Our target is a bacterial polyketide cyclase. The site runs along an exposed strand of its β-sheet and continues into a largely hydrophobic patch between the sheet and a long helix.

Here is the target: MAKNCADIRFYDNKKPELENGVRFYFKTFGFPVEAQVVEFVPPMEGKPARLAWHGWSGEENTTQRLDVHHAWLLEDLSSNRVRILTQETQNGVPAKELANTRPNPMLNGHQAWLDGLVEAATK

And here is the starting design, a 63-residue minibinder: QEEITEEEKEFLRRGKKDPDLYIPLEKDVPKLPNPADKLFKALSTKKGREEVAEAEGVKDFPQ

Predicted starting complex, target first:
């Protein structure tokens, strides 16, 4: 089983930082996905950070079309810990096929990406 | 802890309605020396995303 087959990477077109409304691009399963930030709330005292984007791949009204919403919530906890929630919801024929796939490569890829995020942030 | 904060309740209500695929993940990171702002910068900046992609690629560990 290839560990990197659900590689999720983010590559900006033109901006070094995301902000609400920014369009960017990433790859998943080797397919490019276009995305646009729809929620961008940096961390504030007493408030969790939020980041979410809408993403799409393929032409509308085709069997290749995939639409996604990926959201993040980052919360500081009282014991010097951070809780990370991430949630992706997808619609489309590719999403239906993945939902019936075992092992689920999208789940494994998201887990690997989450682990890499933690490693990078703690260096 | 078991309680769900109001922020978490609102978060769980977001997303597409009746999704064909739903991928939720949660991770508590103990003893994180750099709190949520470091994680947010890793997600929101080009340099941070490049570091995560590099770490993911070199880790290549099964989960």
């Amino acid at each position: 089983m290839a560990k990197n087959c659900a590689d999720i990477r983010f590559y900006d077109n033109k901006k070094p930082e995301l902000e609400n409304g920014v369009r960017f691009y990433f790859k998943t399963f080797g397919f490019p996905v276009e995305a646009q930030v729809v929620e961008f709330v940096p961390p504030m005292e007493g408030k969790p950070a939020r980041l979410a984007w809408h993403g799409w791949s393929g032409e509308e009204n085709t069997t290749q079309r995939l639409d996604v919403h990926h959201a993040w919530l980052l919360e500081d906890l009282s014991s010097n810990r951070v809780r990370i929630l991430t949630q992706e919801t997808q619609n489309g024929v590719p999403a239906k096929e993945l939902a019936n796939t075992r092992p689920n490569p999208m789940l494994n890829g998201h887990q690997a990406w989450l682990d890499g995020l933690v490693e990078a942030a703690t260096k | 802890q078991e309680e769900i904060t109001e922020e978490e309740k609102e978060f769980l209500r977001r997303g597409k309605k009746d999704p064909d695929l739903y991928i939720p993940l949660e991770k508590d990171v103990p003893k994180l020396p750099n709190p949520a702002d470091k994680l947010f910068k890793a997600l929101s900046t080009k340099k941070g995303r490049e570091e995560v992609a590099e770490a993911e690629g070199v880790k290549d560990f099964p989960q």

The binder lays its first helix across the sheet, pairs a strand with the sheet's edge, and sets two more helices around the patch. All structures and outcomes here are computed from models of the complex, not measured. Each step is compared with the baseline, the best design so far, which changes only when a variant improves on it.

Assuming the binder acquires D18→V, F40→P and K59→M, the complex is predicted to be less stable. Binder F40, in the second helix, normally nestles against target V41, P43 and L74. Proline probably sacrifices that packing and strains the helix, but the variant cannot be placed reliably, so we cannot assign blame.

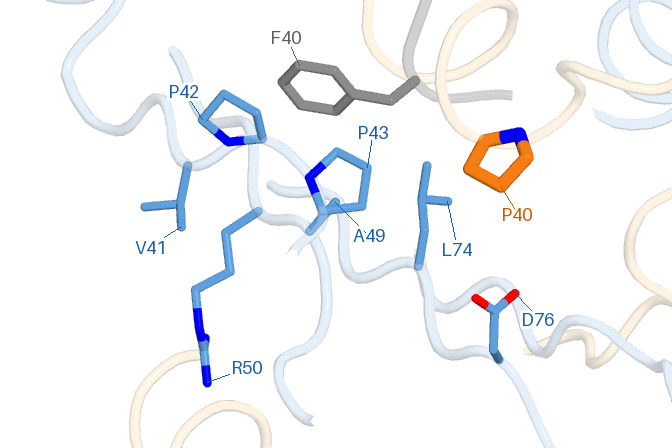
F40→P is overlaid on the earlier pose near target V41, P43 and L74, with the old side chain gray, the new one orange and target residues blue. Each close-up shows one of several predicted models, with close polar atoms joined by dashes; the text goes by what most predictions agree on, which may be fewer bonds.

The modelled interaction between the target and the P35→L, D37→K variant benefits greatly. Both original residues, early in the second helix, only graze the target. Now the leucine rests against target V82 and A121, and the lysine against target P43. Better nonpolar packing plausibly explains the gain, and we carry both mutations forward.

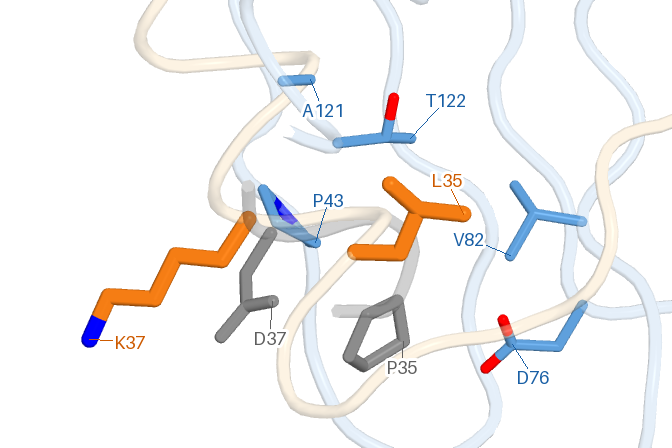
P35→L and D37→K appear beside target P43, V82 and A121.

In this binder, E7→F with D28→Y reduces predicted binding. In the first helix, position 7 keeps touching target P48 but loses a hydrogen bond to target R50. On the strand, tyrosine meets target L77 and R83, perhaps a poor exchange for aspartate's salt bridges to target R81 and R83.

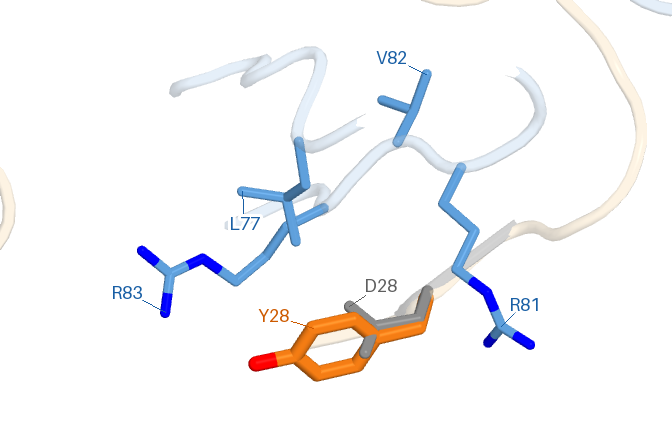
D28→Y is shown with target L77, R81 and R83.

Following R49→D, A53→E and D60→W, the modelled complex shows impaired binding. Binder R49, in the third helix, lies against target C5, I8 and W53, whereas aspartate finds no lasting partner. The other new residues add almost no contact, and the binder shifts. Losing arginine's reach may contribute.

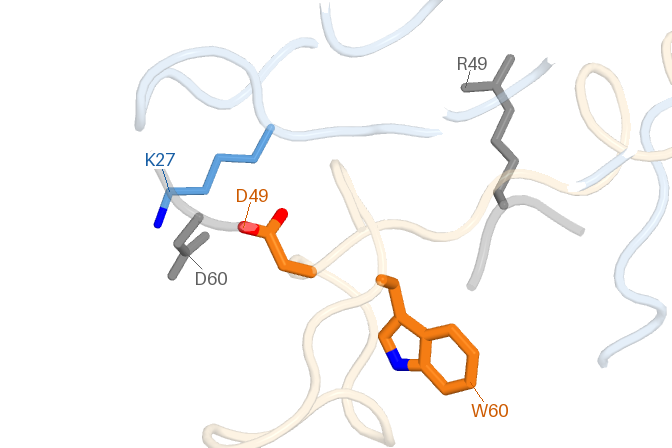
D60→W and R49→D are drawn with target K27, the old binder overlaid on the new pose.

Once E51→L and E56→S are in the sequence, affinity is expected to be higher. Both sit in the third helix. Position 51 only brushes target A120 either way, while position 56 trades a hydrogen bond with target N4 for packing against target W113. A small residue may fit better beside that ring. Both mutations join the baseline.

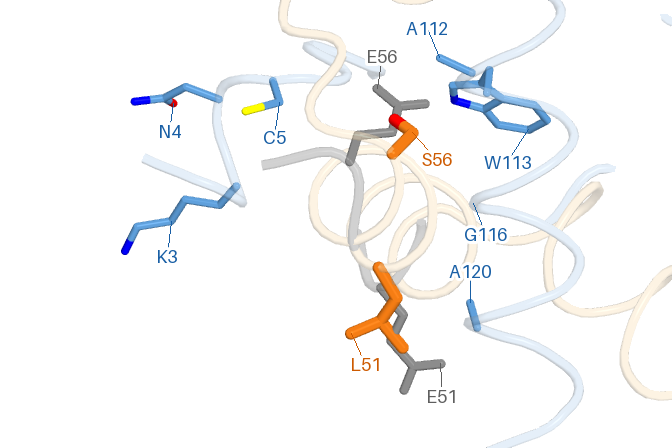
E56→S and E51→L appear with target N4, W113 and A120.

If we apply F40→D and S56→H, predicted binding goes down sharply. Aspartate gives up nearly all the phenylalanine's packing, histidine loses target W113, and the binder moves. A charge is probably costly in such a nonpolar pocket, though either mutation could contribute.

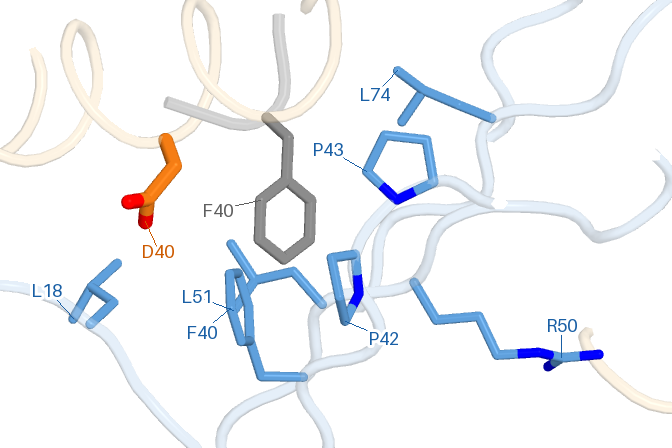
Binder F40→D is shown among target L18, F40, P43 and L74.

Assuming the binder takes on E3→P, I4→L and L21→Q, the complex is predicted to be more stable. The two N-terminal residues make only glancing contact. On the strand, glutamine keeps the backbone pairing and most of leucine's packing, losing target M106 but adding hydrogen bonds to target Q90 and N104. An amide seems suited to this partly polar spot, though the three mutations share the credit and all stay.

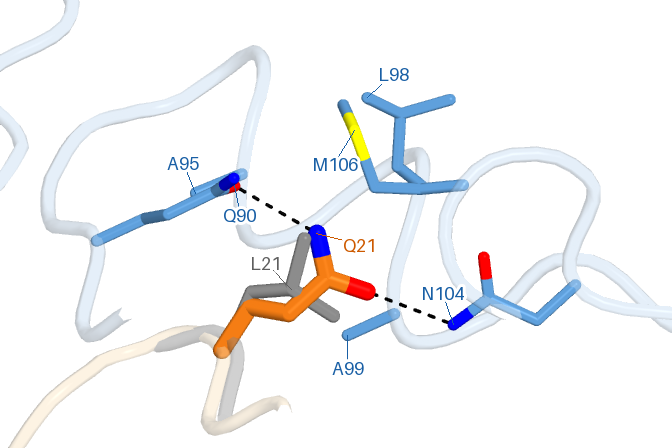
L21→Q appears with target Q90, N104 and M106.

The computed interaction with the F11→I, K17→R variant suffers. Binder F11 spreads from the first helix across the sheet, reaching target A52, A71 and W72 among others. Isoleucine retains only target R50 and L73, and the loop arginine just skims target N91. This surface appears to prefer a broad ring.

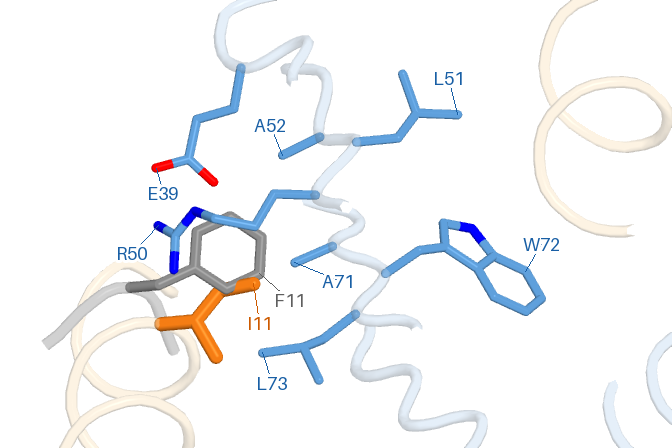
F11→I is drawn against target R50, A52, W72 and L73.

In this binder, I23→Q, F40→R and K59→I greatly reduce predicted binding. Glutamine preserves the strand pairing but exchanges target H110 for L107, and position 59 lets go of target C5. Arginine holds none of the phenylalanine's contacts and the pose changes, suggesting that this pocket dislikes either charge.

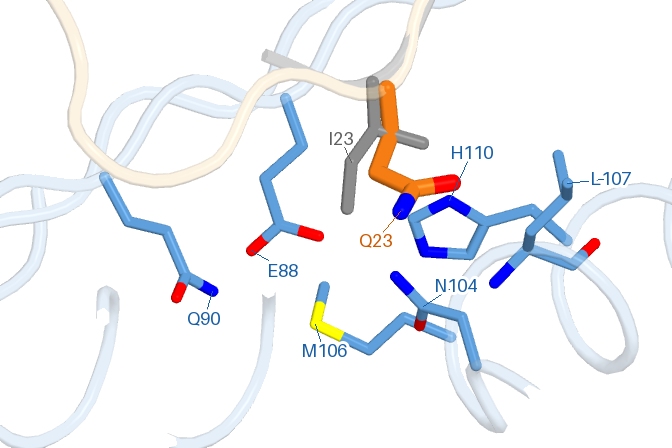
I23→Q is shown with target E88, M106, L107 and H110.

Following L25→A and A42→L, modelled binding is essentially unchanged. Shortening strand residue 25 loses target L107 and L114, while the new leucine in the second helix settles against target L117, A120 and A121. The hydrophobic loss and gain may cancel, and we keep the baseline.

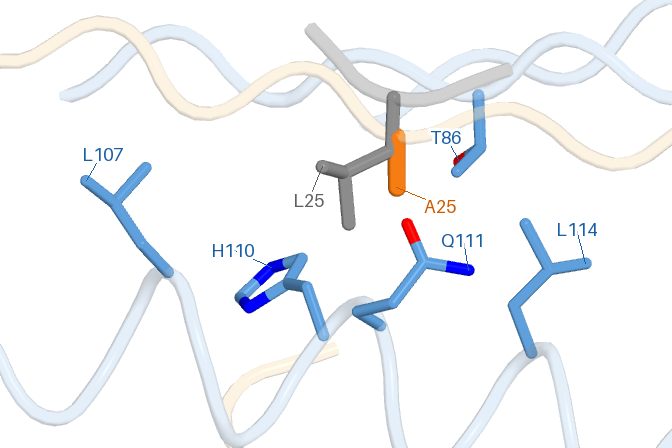
L25→A appears beside target L107, H110 and L114.

Once A53→I and P62→L are in place, expected affinity is lower. Both original residues lightly touch target W113. Isoleucine instead meets target C5, and the leucine in the tail meets target K27. These contacts do not clearly explain the decline.

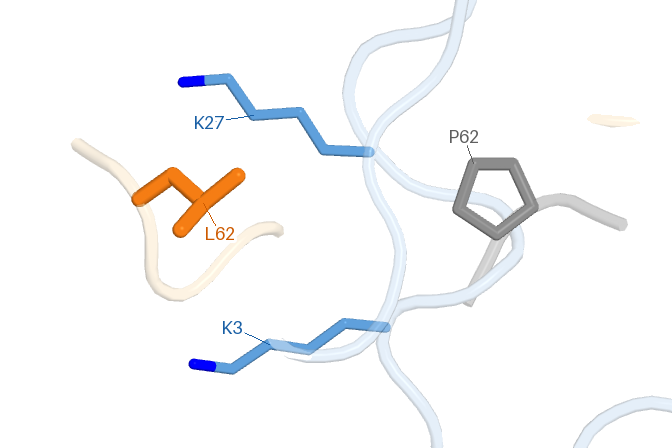
P62→L is shown near target K3 and K27, the old binder overlaid on the new pose.

If the binder receives L25→Y and K59→F, predicted binding falls steeply. Tyrosine gains a hydrogen bond to target D115 but loses target L107 and H110, while phenylalanine leaves target C5. The bulky ring at position 25 may fit poorly between sheet and helix, but this step does not isolate it.

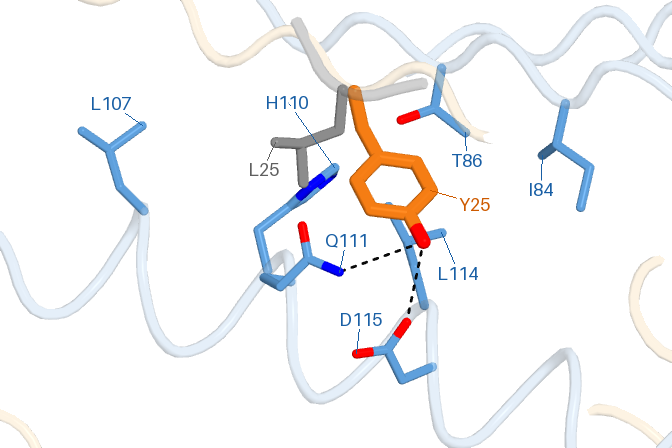
L25→Y is drawn with target L107, H110, L114 and D115.

Assuming we introduce Q21→K and F40→W, the modelled complex is less stable. Lysine forfeits glutamine's side-chain hydrogen bonds to target Q90 and N104. Tryptophan keeps the pocket contacts and adds target R50 and L51, yet nearby binder L35 and A36 lose some packing. Missing hydrogen bonds, crowding or both could be responsible.

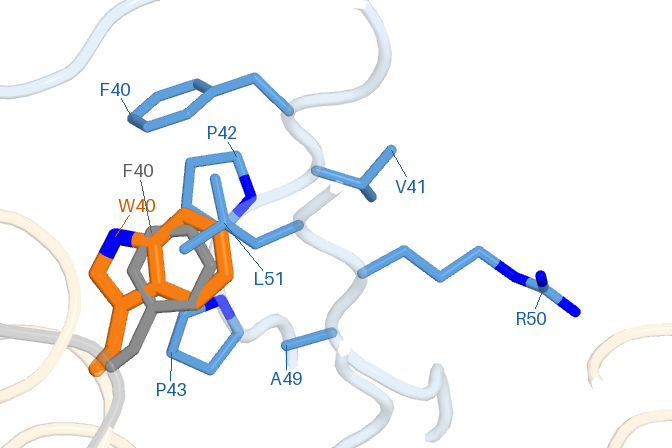
Binder F40→W appears among target P43, A49, R50 and L51.

The interaction with the D20→E, R49→A variant is predicted to suffer. Glutamate, at the start of the strand, keeps most of aspartate's contacts but loses target A95. Alanine no longer reaches target I8 and W53, again suggesting that position 49 needs length.

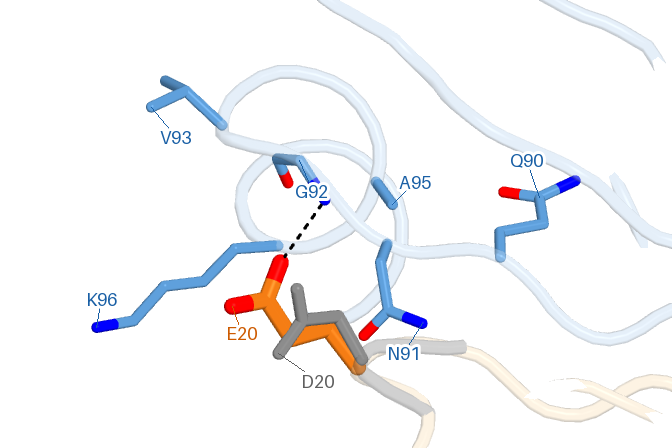
D20→E is shown with target Q90, N91, A95 and K96.

Here, L35→R with L43→P greatly weakens computed binding. Binder L43 sits among target L51, W72, L74, W113 and L117, and proline keeps none of them. Arginine loses target V82, and the binder shifts. Proline probably both vacates a hydrophobic pocket and distorts the second helix.

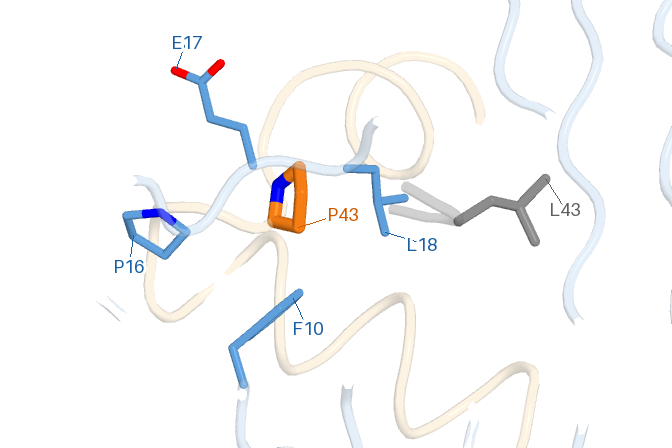
L43→P is drawn with target F10, P16, E17 and L18, the old binder overlaid on the new pose.

Following D28→E and P30→E, predicted binding stays about level. On the strand, binder E28 forms salt bridges with target R81 and R83, while position 30 still hardly engages. Exposed salt bridges often yield little because water competes for the charges, which may apply here. Neither mutation is kept.

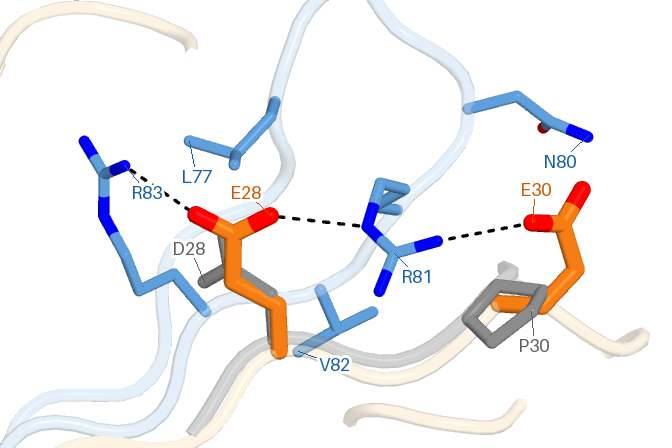
D28→E and P30→E appear beside target N80, R81 and R83.

So the best design carries E3→P, I4→L, L21→Q, P35→L, D37→K, E51→L and E56→S. Its interface is modelled with confidence, and it is predicted to bind far better than the start.

Here is its sequence: QEPLTEEEKEFLRRGKKDPDQYIPLEKDVPKLPNLAKKLFKALSTKKGRELVAEASGVKDFPQ

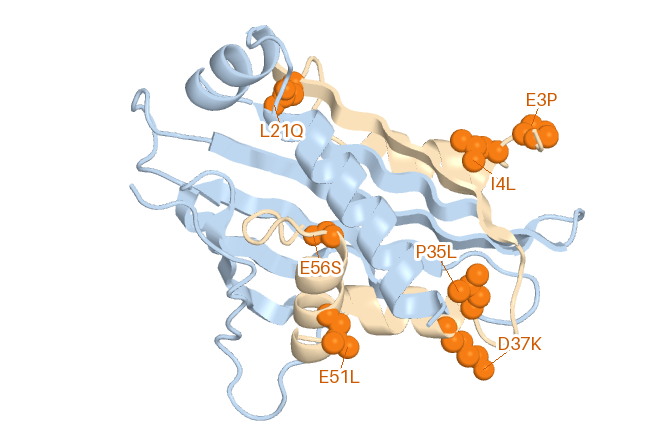
The whole final complex has the target in pale blue, the binder in pale orange and the changed side chains as orange spheres.

What does this target want from a binder? The predictions favor a strand, binder residues 20 to 29, paired with the sheet's edge. Aliphatic side chains at 23 and 25 face the target's helix, a hydrogen-bonding amide suits 21, and an acid at 28 complements the target's arginines. They also favor phenylalanine at binder positions 11 and 40, leucine at 35 and 43, a long arginine at 49 and a small residue at 56.

They disfavor charge or proline at 40, proline at 43, tyrosine at 25 and shorter side chains at 11 or 49. Because every step combines mutations, each preference is an inference, but together they point to keeping the strand paired and the hydrophobic pockets snugly filled.